The starting design was a 69-residue helical minibinder, modelled against a TnsA-like heteromeric transposase endonuclease subunit from Nocardiaceae. All structures and outcomes described here were predicted by computation, and none was measured in an experiment.

The target sequence, which may represent one domain of the protein, was: MDGAFVRVRNEVGGLSTVPLRAVCVEHLVGLVPVRSLTWYSGQRSFPGWYWSSTMRAHVQYDSRIELSRLLIADFDPSVEEIVAQPFQLVERHDSVVVRRQIPDFLLVHSDRTVTVVNVKTPEALVDEGVRSTFDWVTAALATCRWRHEVWTGADPVLLANVRFLAGFRRPHHRQELLASVAREGPGHTVTEVERMLGNRSNWREIRPAVFHLLWRHILHASLDEPLSAAALLLGEAST

The starting binder sequence was: GQLEAIADFERETLEQLLRAGGEEAIVRFLADQEDPRDLIRELAERSPELKRLIERESFRREVEEAIRR

A model of the two together, with the target as the first chain:
Amino acid sequence: MDGAFVRVRNEVGGLSTVPLRAVCVEHLVGLVPVRSLTWYSGQRSFPGWYWSSTMRAHVQYDSRIELSRLLIADFDPSVEEIVAQPFQLVERHDSVVVRRQIPDFLLVHSDRTVTVVNVKTPEALVDEGVRSTFDWVTAALATCRWRHEVWTGADPVLLANVRFLAGFRRPHHRQELLASVAREGPGHTVTEVERMLGNRSNWREIRPAVFHLLWRHILHASLDEPLSAAALLLGEAST
Amino acid sequence: GQLEAIADFERETLEQLLRAGGEEAIVRFLADQEDPRDLIRELAERSPELKRLIERESFRREVEEAIRR
């Protein structure tokens, strides 16, 4: 059969092949990475594991640039599911496989749209073969109305701020303190919240709580400039 | 410039946690970093307080254990 297909790996490691147009995205969530069996030395890369607050589970990545994209996806409030190496995309013509590619991530958004992400350095994109492959991926995914993103990086200040906030993403914080910071923080700087709520017994907990609430989008601050103790905190949807 | 300012804020936040007795939070923060060794080295250069903590073998072992998780 000719056309676009996907190969997926199920929870018990079995491979199956489905026409791309027949894929139900809900079935992709919870599958294992297509290449998750082992790392191997010929790749010169390691799988790494990132605990995602979105997934409440570890997500695999194979490079620092992939981790950067994963951080952004995990911080993005519109992203509800993150799937590493979701499938191998295959194209057949005249019964011959002519193209294949494993995307780095698949993202499911709150509006139910799907974004398939390939991560490449700008240097790697100079290669016309890489660009040709990605043009094919874009065209194939368009037949099921999925977006294809080729990601090469983000603004360094934004990425550094998100990376900092990610250090506070895990749910270790006292709920009463989170509630107080969420209620009192809007309209104040980080420093002002510390002065308003801080005491000898909770001093170490105030900043982590603020940053956790920024990670969760319960509080907001400008991320286009460096975060600091002077950052103004805003509440949800109230600008 | 701007990346330096974020690094300074990070250092100051970790120093504040240390002074408040929050070593466990520092371990968790460092272990979740993309390159914990580079950050540890940078912090040791910029902060005598954090340097003393980082030079403790028990602290380094805790970070290494946390990375494996």

The binder's first helix lay across a largely nonpolar surface. Its Gln2, Leu3, Ala5 and Ile6 covered a patch formed by target Pro156, Val157, Ala160 and Pro226, while its Phe9, Glu10 and Thr13 gathered around target Phe164. Farther along, binder Gln16, Leu17 and Ala20 met the region around target Trp203, Arg204 and Arg207. The second helix brought binder Arg28, Phe29 and Asp32 against the target stretch from Phe164 to His172. In the following loop, binder Glu34 and Asp35 formed salt bridges with target Arg163 and Arg64, respectively.

In trial 1, Glu34→Met caused a large decrease in predicted affinity. The binder's glutamate had rested against target Leu67 while pairing with target Arg163. Methionine could offer a similar length of side chain but no charge, and the variant could not be placed reliably on the target. This suggested that the loop benefited from an acidic group beside the target's arginines. The starting design remained the parent sequence, the best design so far and the basis for the next edit.

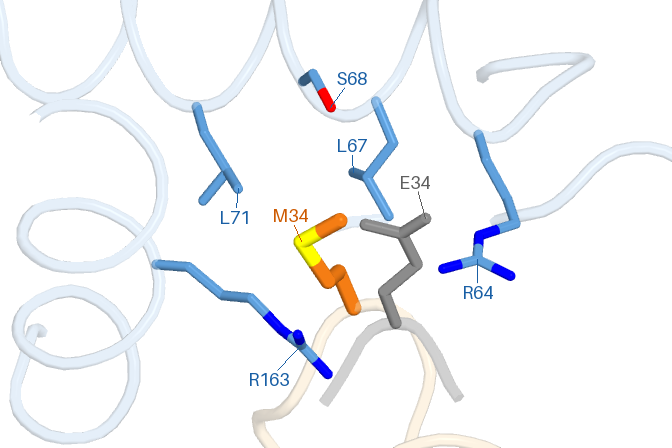
Glu34→Met is shown near target Arg64, Leu67 and Arg163, with the old side chain in gray, the new one in orange and target residues in blue. Throughout, dashed lines are the polar contacts of just the one model drawn; the text goes by what most predictions agree on, which may be fewer bonds.

Trial 2 introduced Ile6→Thr, and predicted binding was much weaker. In the parent sequence, the isoleucine fitted against target Val157, Ala160 and Pro226. Threonine has the same branching near the backbone, but it is smaller and carries a hydroxyl group, which is costly to bury without a partner. No dependable binding arrangement emerged, so a poor match to this nonpolar patch could only be inferred.

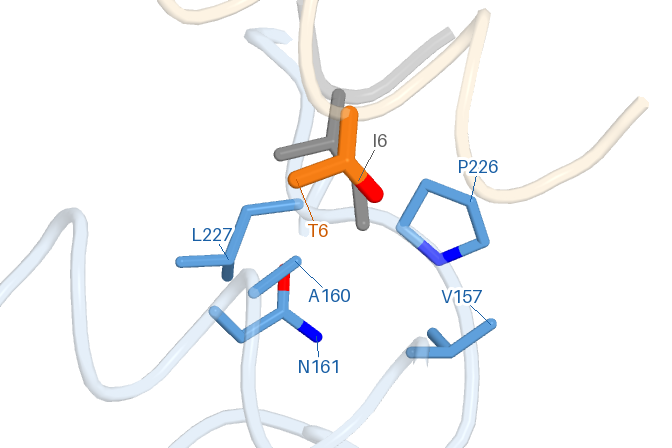
Ile6→Thr is shown with target Val157, Ala160 and Pro226.

Ile6→His, in trial 3, was strongly disfavored by the calculation. The histidine lay against target Ala160, Asn161 and Phe164, with hydrogen bonds to Asn161 and the backbone of Ala160. However, the isoleucine's contacts with target Val157 and Pro226 were gone, and binder Leu17 no longer met target Arg204. Taken with the threonine result, this implied that position 6 suited an aliphatic side chain, and that new hydrogen bonds did not repay the loss of its nonpolar fit.

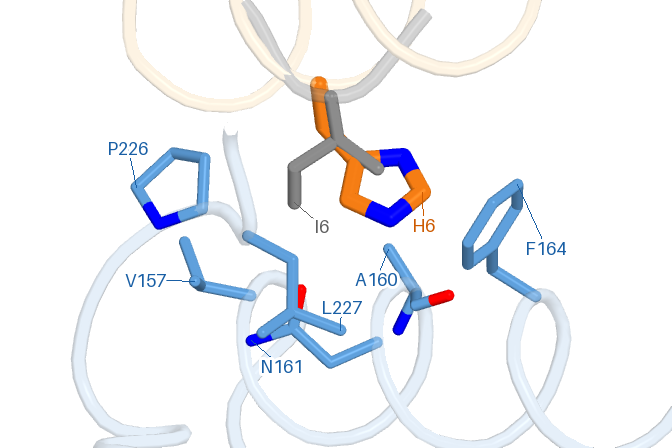
Ile6→His is shown with target Val157, Ala160, Asn161, Phe164 and Pro226.

Trial 4, Leu17→Ala, produced a large predicted loss. The leucine had reached from the first helix to target Arg204 and Pro208. Although arginine is charged at its tip, its hydrocarbon stem can provide a good surface for a nonpolar neighbor. Alanine was probably too short to reach that surface, and the variant's position on the target was uncertain.

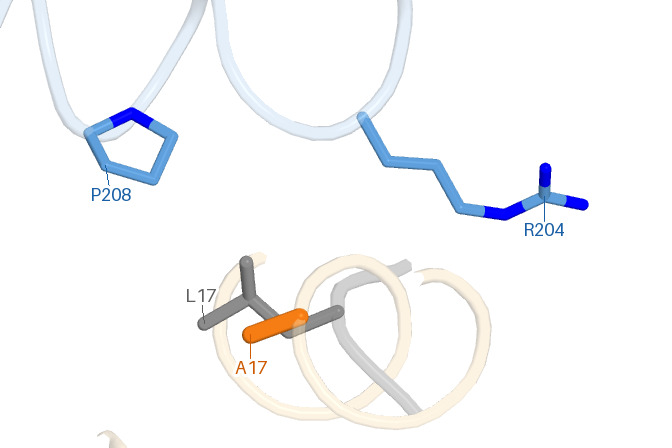
Leu17→Ala is shown beside target Arg204 and Pro208.

In trial 5, Glu10→Leu caused a large increase in predicted affinity. Both side chains contacted target Phe164, but leucine presented a hydrocarbon surface to the ring, plausibly avoiding the cost of holding a charge in a nonpolar setting. The surrounding interface also adjusted. Binder Ile6 reached target Phe164, binder Glu12 formed a salt bridge with target Arg207, and binder Glu34 met target Tyr50. Meanwhile, binder Gln16 lost its packing against target Arg207, and binder Phe29 lost contact with target Phe164. The edit was carried forward into a new parent sequence.

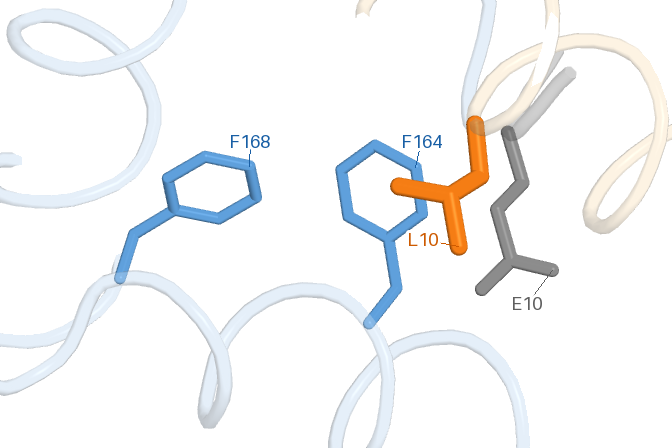
Glu10→Leu is shown beside target Phe164 and Phe168.

Trial 6 introduced Phe9→Tyr, and predicted binding was far weaker than for the Leu10 parent sequence. The phenylalanine had been nestled among target Phe164, Phe211, Leu227, Ser228 and Ala229. With tyrosine, the binder adopted a different placement, in which the new ring met target Leu37 and Trp49. Since tyrosine adds only a hydroxyl group, the original pocket may have lacked either the room or a hydrogen-bonding partner for it.

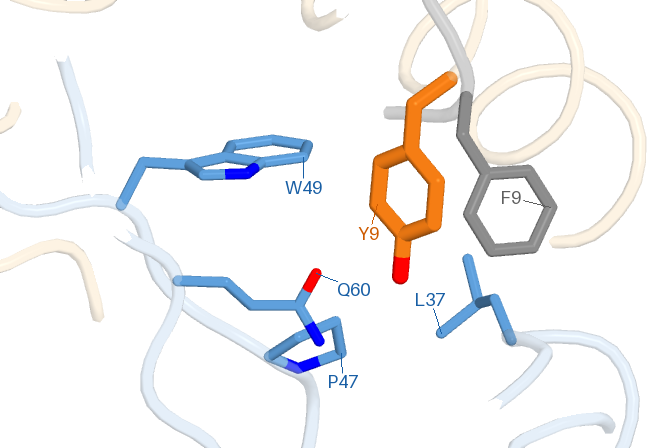
Phe9→Tyr is shown near target Leu37 and Trp49, with the old binder superimposed on the new placement.

Ala5→Ser, in trial 7, decreased predicted affinity. Either residue could touch target Pro226, but the variant lacked the salt bridge between binder Glu12 and target Arg207. Serine is more polar than alanine and less inclined to form a helix, and either property might have made it a poorer neighbor for the proline ring. The loss was clear, though smaller than the earlier ones.

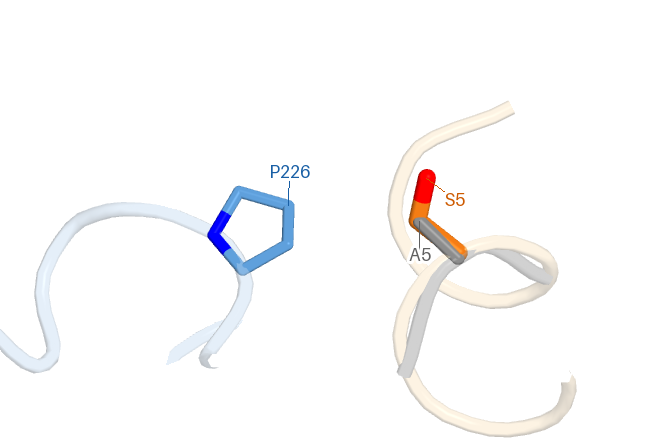
Ala5→Ser is shown beside target Pro226.

Trial 8, Phe9→Val, gave a large predicted loss, and the calculation found no convincing placement for the binder. Valine preserved the nonpolar character of the position, but it was probably too short to fill the space between target Phe164, Phe211 and the loop from Leu227 to Ala229. Together with tyrosine, it suggested that this pocket selected for size and shape as well as hydrophobicity.

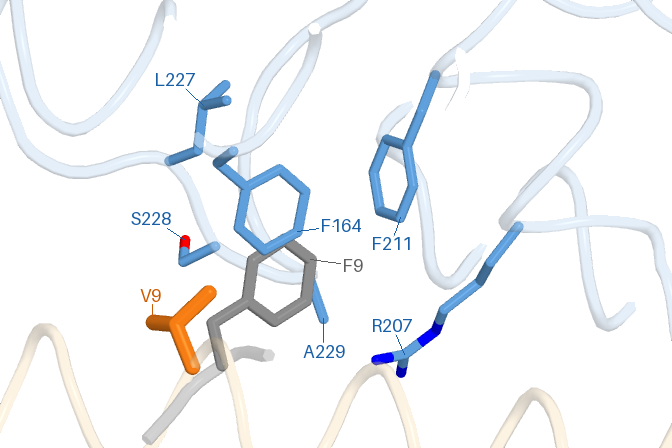
Phe9→Val is shown among target Phe164, Phe211 and Leu227, with the variant superimposed on the earlier design's placement.

With Gln16→Arg in trial 9, predicted affinity fell sharply. The binder's glutamine had made a hydrogen bond to target Arg207. An arginine side chain cannot accept that bond and would bring a positive charge close to another, a likely source of repulsion. The binder was modelled in a different arrangement, where its Arg16 only grazed target Leu37.

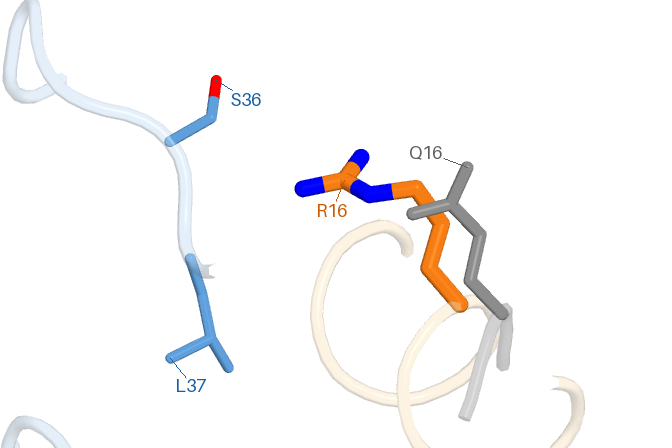
Gln16→Arg is shown near target Ser36 and Leu37, with the old binder superimposed on the new placement.

In trial 10, Arg28→Gly was strongly disfavored by the calculation. In the parent sequence, this second-helix arginine leaned on target His172 and formed a salt bridge with target Glu205, whereas glycine made no consistent contact. Binder Glu34 also changed partners, leaving target Tyr50, Tyr61 and Arg169 and pairing with target Arg163. Beyond removing a useful side chain, the flexible glycine may have loosened the helix that positioned this loop.

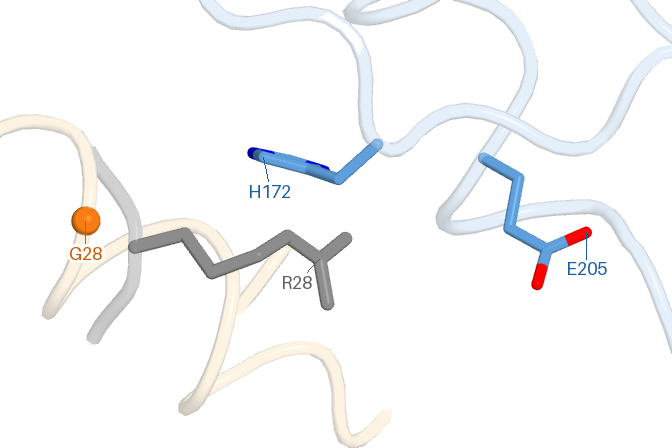
Arg28→Gly is shown with target His172 and Glu205.

Trial 11 introduced Phe29→Ala, which made predicted binding much weaker. The binder's ring had lain over target Gly167 and Phe168. Because glycine has no side chain, it leaves a shallow hollow on a helix that a large, flat group can cover. Alanine presumably left this hollow open, although the variant yielded no trustworthy complex in which to check.

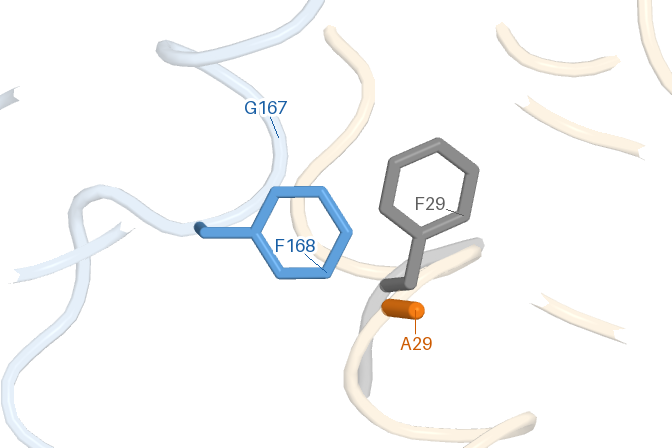
Phe29→Ala is shown beside target Gly167 and Phe168, with the variant superimposed on the earlier design's placement.

Leu10→Pro, in trial 12, brought a large predicted loss. The leucine had covered target Phe164 from the middle of the first helix, and with proline the binder had no well-defined position. Proline lacks the backbone amide hydrogen needed for regular helical bonding. It therefore probably disturbed the helix carrying binder Ile6 and Phe9, in addition to removing the leucine's own contact.

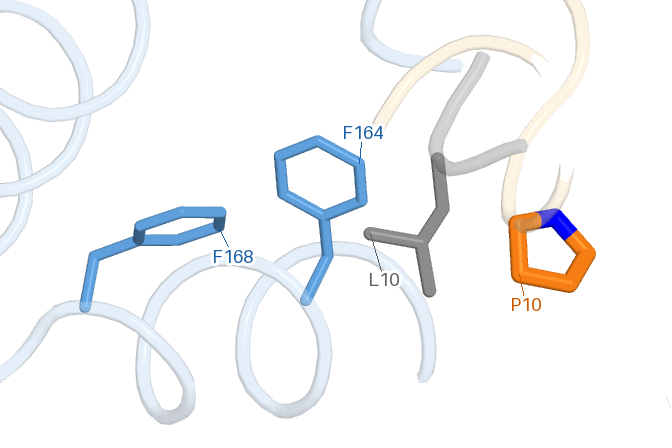
Leu10→Pro is shown beside target Phe164 and Phe168, with the variant superimposed on the earlier design's placement.

In trial 13, Gln33→Met greatly decreased predicted affinity. The glutamine, in the loop after the second helix, had only brushed target Gly167. Methionine settled against target Arg163, and a backbone hydrogen bond appeared between binder Ala20 and target Arg204, while binder Ile6 lost contact with target Phe164. These mixed changes did not readily explain so large a loss.

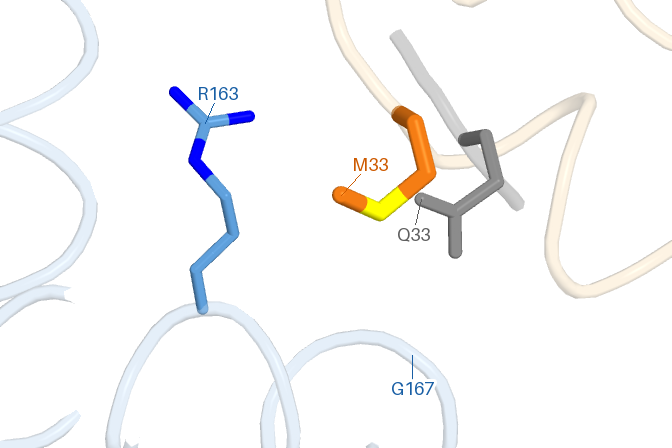
Gln33→Met is shown with target Arg163 and Gly167.

Trial 14, Ala20→Leu, left predicted affinity essentially unchanged. Leucine met target Trp203 and Arg204, just as alanine had. At target Arg207, packing by binder Gln16 returned while the salt bridge from binder Glu12 disappeared. Position 20 seemed to have room for a larger side chain without rewarding it, and the parent sequence kept its alanine.

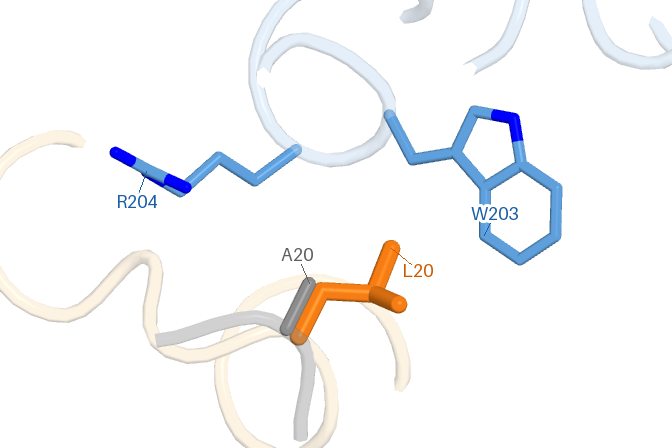
Ala20→Leu is shown beside target Trp203 and Arg204.

With Phe29→Ile in trial 15, predicted binding was far weaker. Isoleucine still touched target Phe168 but no longer covered target Gly167. The binder shifted, and its Glu34 lost contact with target Tyr61. Since neither alanine nor this larger aliphatic residue could replace phenylalanine, the breadth and flatness of the ring appeared to matter.

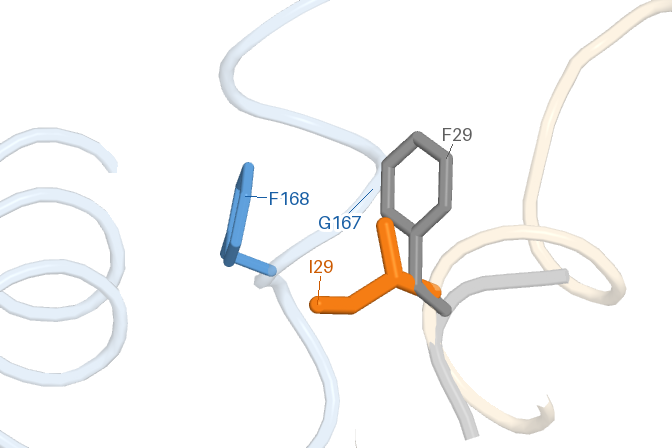
Phe29→Ile is shown beside target Gly167 and Phe168.

Phe9→Arg, in trial 16, was heavily disfavored by the calculation. The binder took up another arrangement, in which its new arginine lay against the target's own Arg9, bringing like charges together. The largely nonpolar pocket by target Phe164 and Phe211 was presumably a poor home for a charged group. As with tyrosine and valine, the original fit was not recovered.

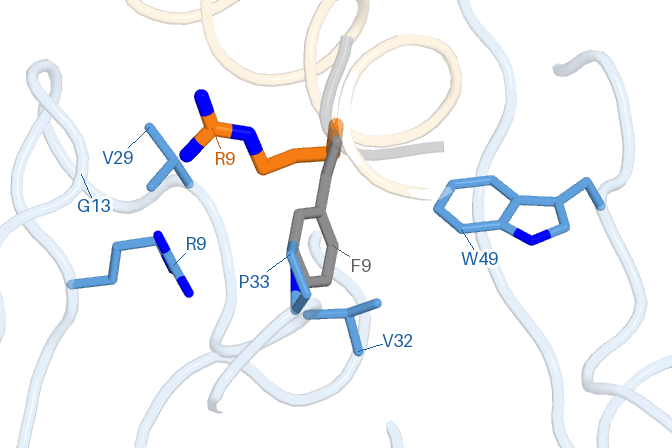
Binder Phe9→Arg is shown near target Arg9, Val32 and Trp49, with the old binder superimposed on the new placement.

Trial 17 introduced Asp32→Glu, and predicted binding was stronger. The aspartate had rested against target Arg170 and formed a salt bridge with it. Glutamate kept these interactions and also reached target His172, touching it and making a hydrogen bond. Elsewhere, binder Leu10 gained contact with target Phe168, and binder Gln16 lay against target Arg207. The extra methylene group apparently let the same charge reach a further partner. This edit joined Leu10 in the parent sequence.

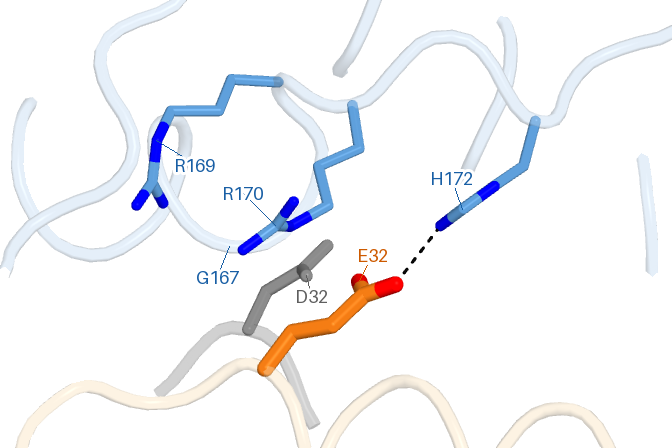
Asp32→Glu is shown with target Arg169, Arg170 and His172.

In trial 18, Leu17→Phe produced a large predicted loss. The leucine had lain along target Arg204, and the phenylalanine variant could not be positioned with any certainty. A rigid aromatic ring may have been too bulky for this site, much as alanine had seemed too small. The parent sequence retained leucine.

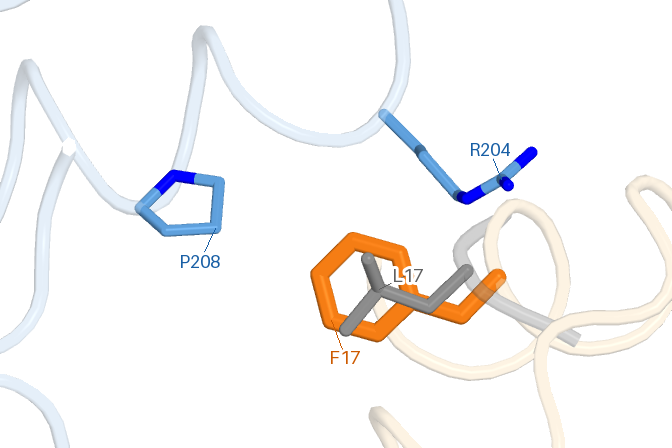
Leu17→Phe is shown beside target Arg204 and Pro208.

The best design overall was Glu10→Leu + Asp32→Glu. Its predicted binding was much stronger than that of the starting design, and its interface was modelled with confidence.

Its sequence was: GQLEAIADFLRETLEQLLRAGGEEAIVRFLAEQEDPRDLIRELAERSPELKRLIERESFRREVEEAIRR

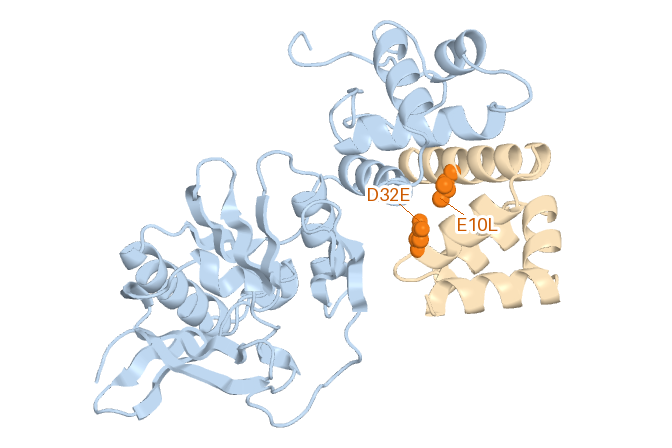
The whole final complex is shown with the target in pale blue, the binder in pale orange and the side chains that differ from the start as orange spheres.

Against this target, the predictions favored a first helix with a closely fitted nonpolar face. On the binder, that meant phenylalanine at position 9 for the pocket by target Phe164 and Phe211, and leucine at position 10 over target Phe164 and Phe168. It also meant alanine at position 5 and isoleucine at position 6 beside target Pro226, with leucine at position 17 along target Arg204. Binder position 20 accepted alanine or leucine about equally. On the second helix, position 29 was best served by a flat phenylalanine ring across target Gly167 and Phe168.

Around this core, the predictions favored polar side chains suited to an arginine-rich rim: a neutral hydrogen-bonding glutamine at binder position 16 for target Arg207, an acid at position 32 long enough to reach target Arg170 and His172, and an acid at position 34. Binder Arg28, beside target His172, was also worth keeping. The changes they disfavored were polar or charged groups on the nonpolar face, altered size or shape at binder positions 9, 17 and 29, a positive charge facing target Arg207, methionine at binder loop positions 33 and 34, and proline or glycine in place of helical residues that contacted the target.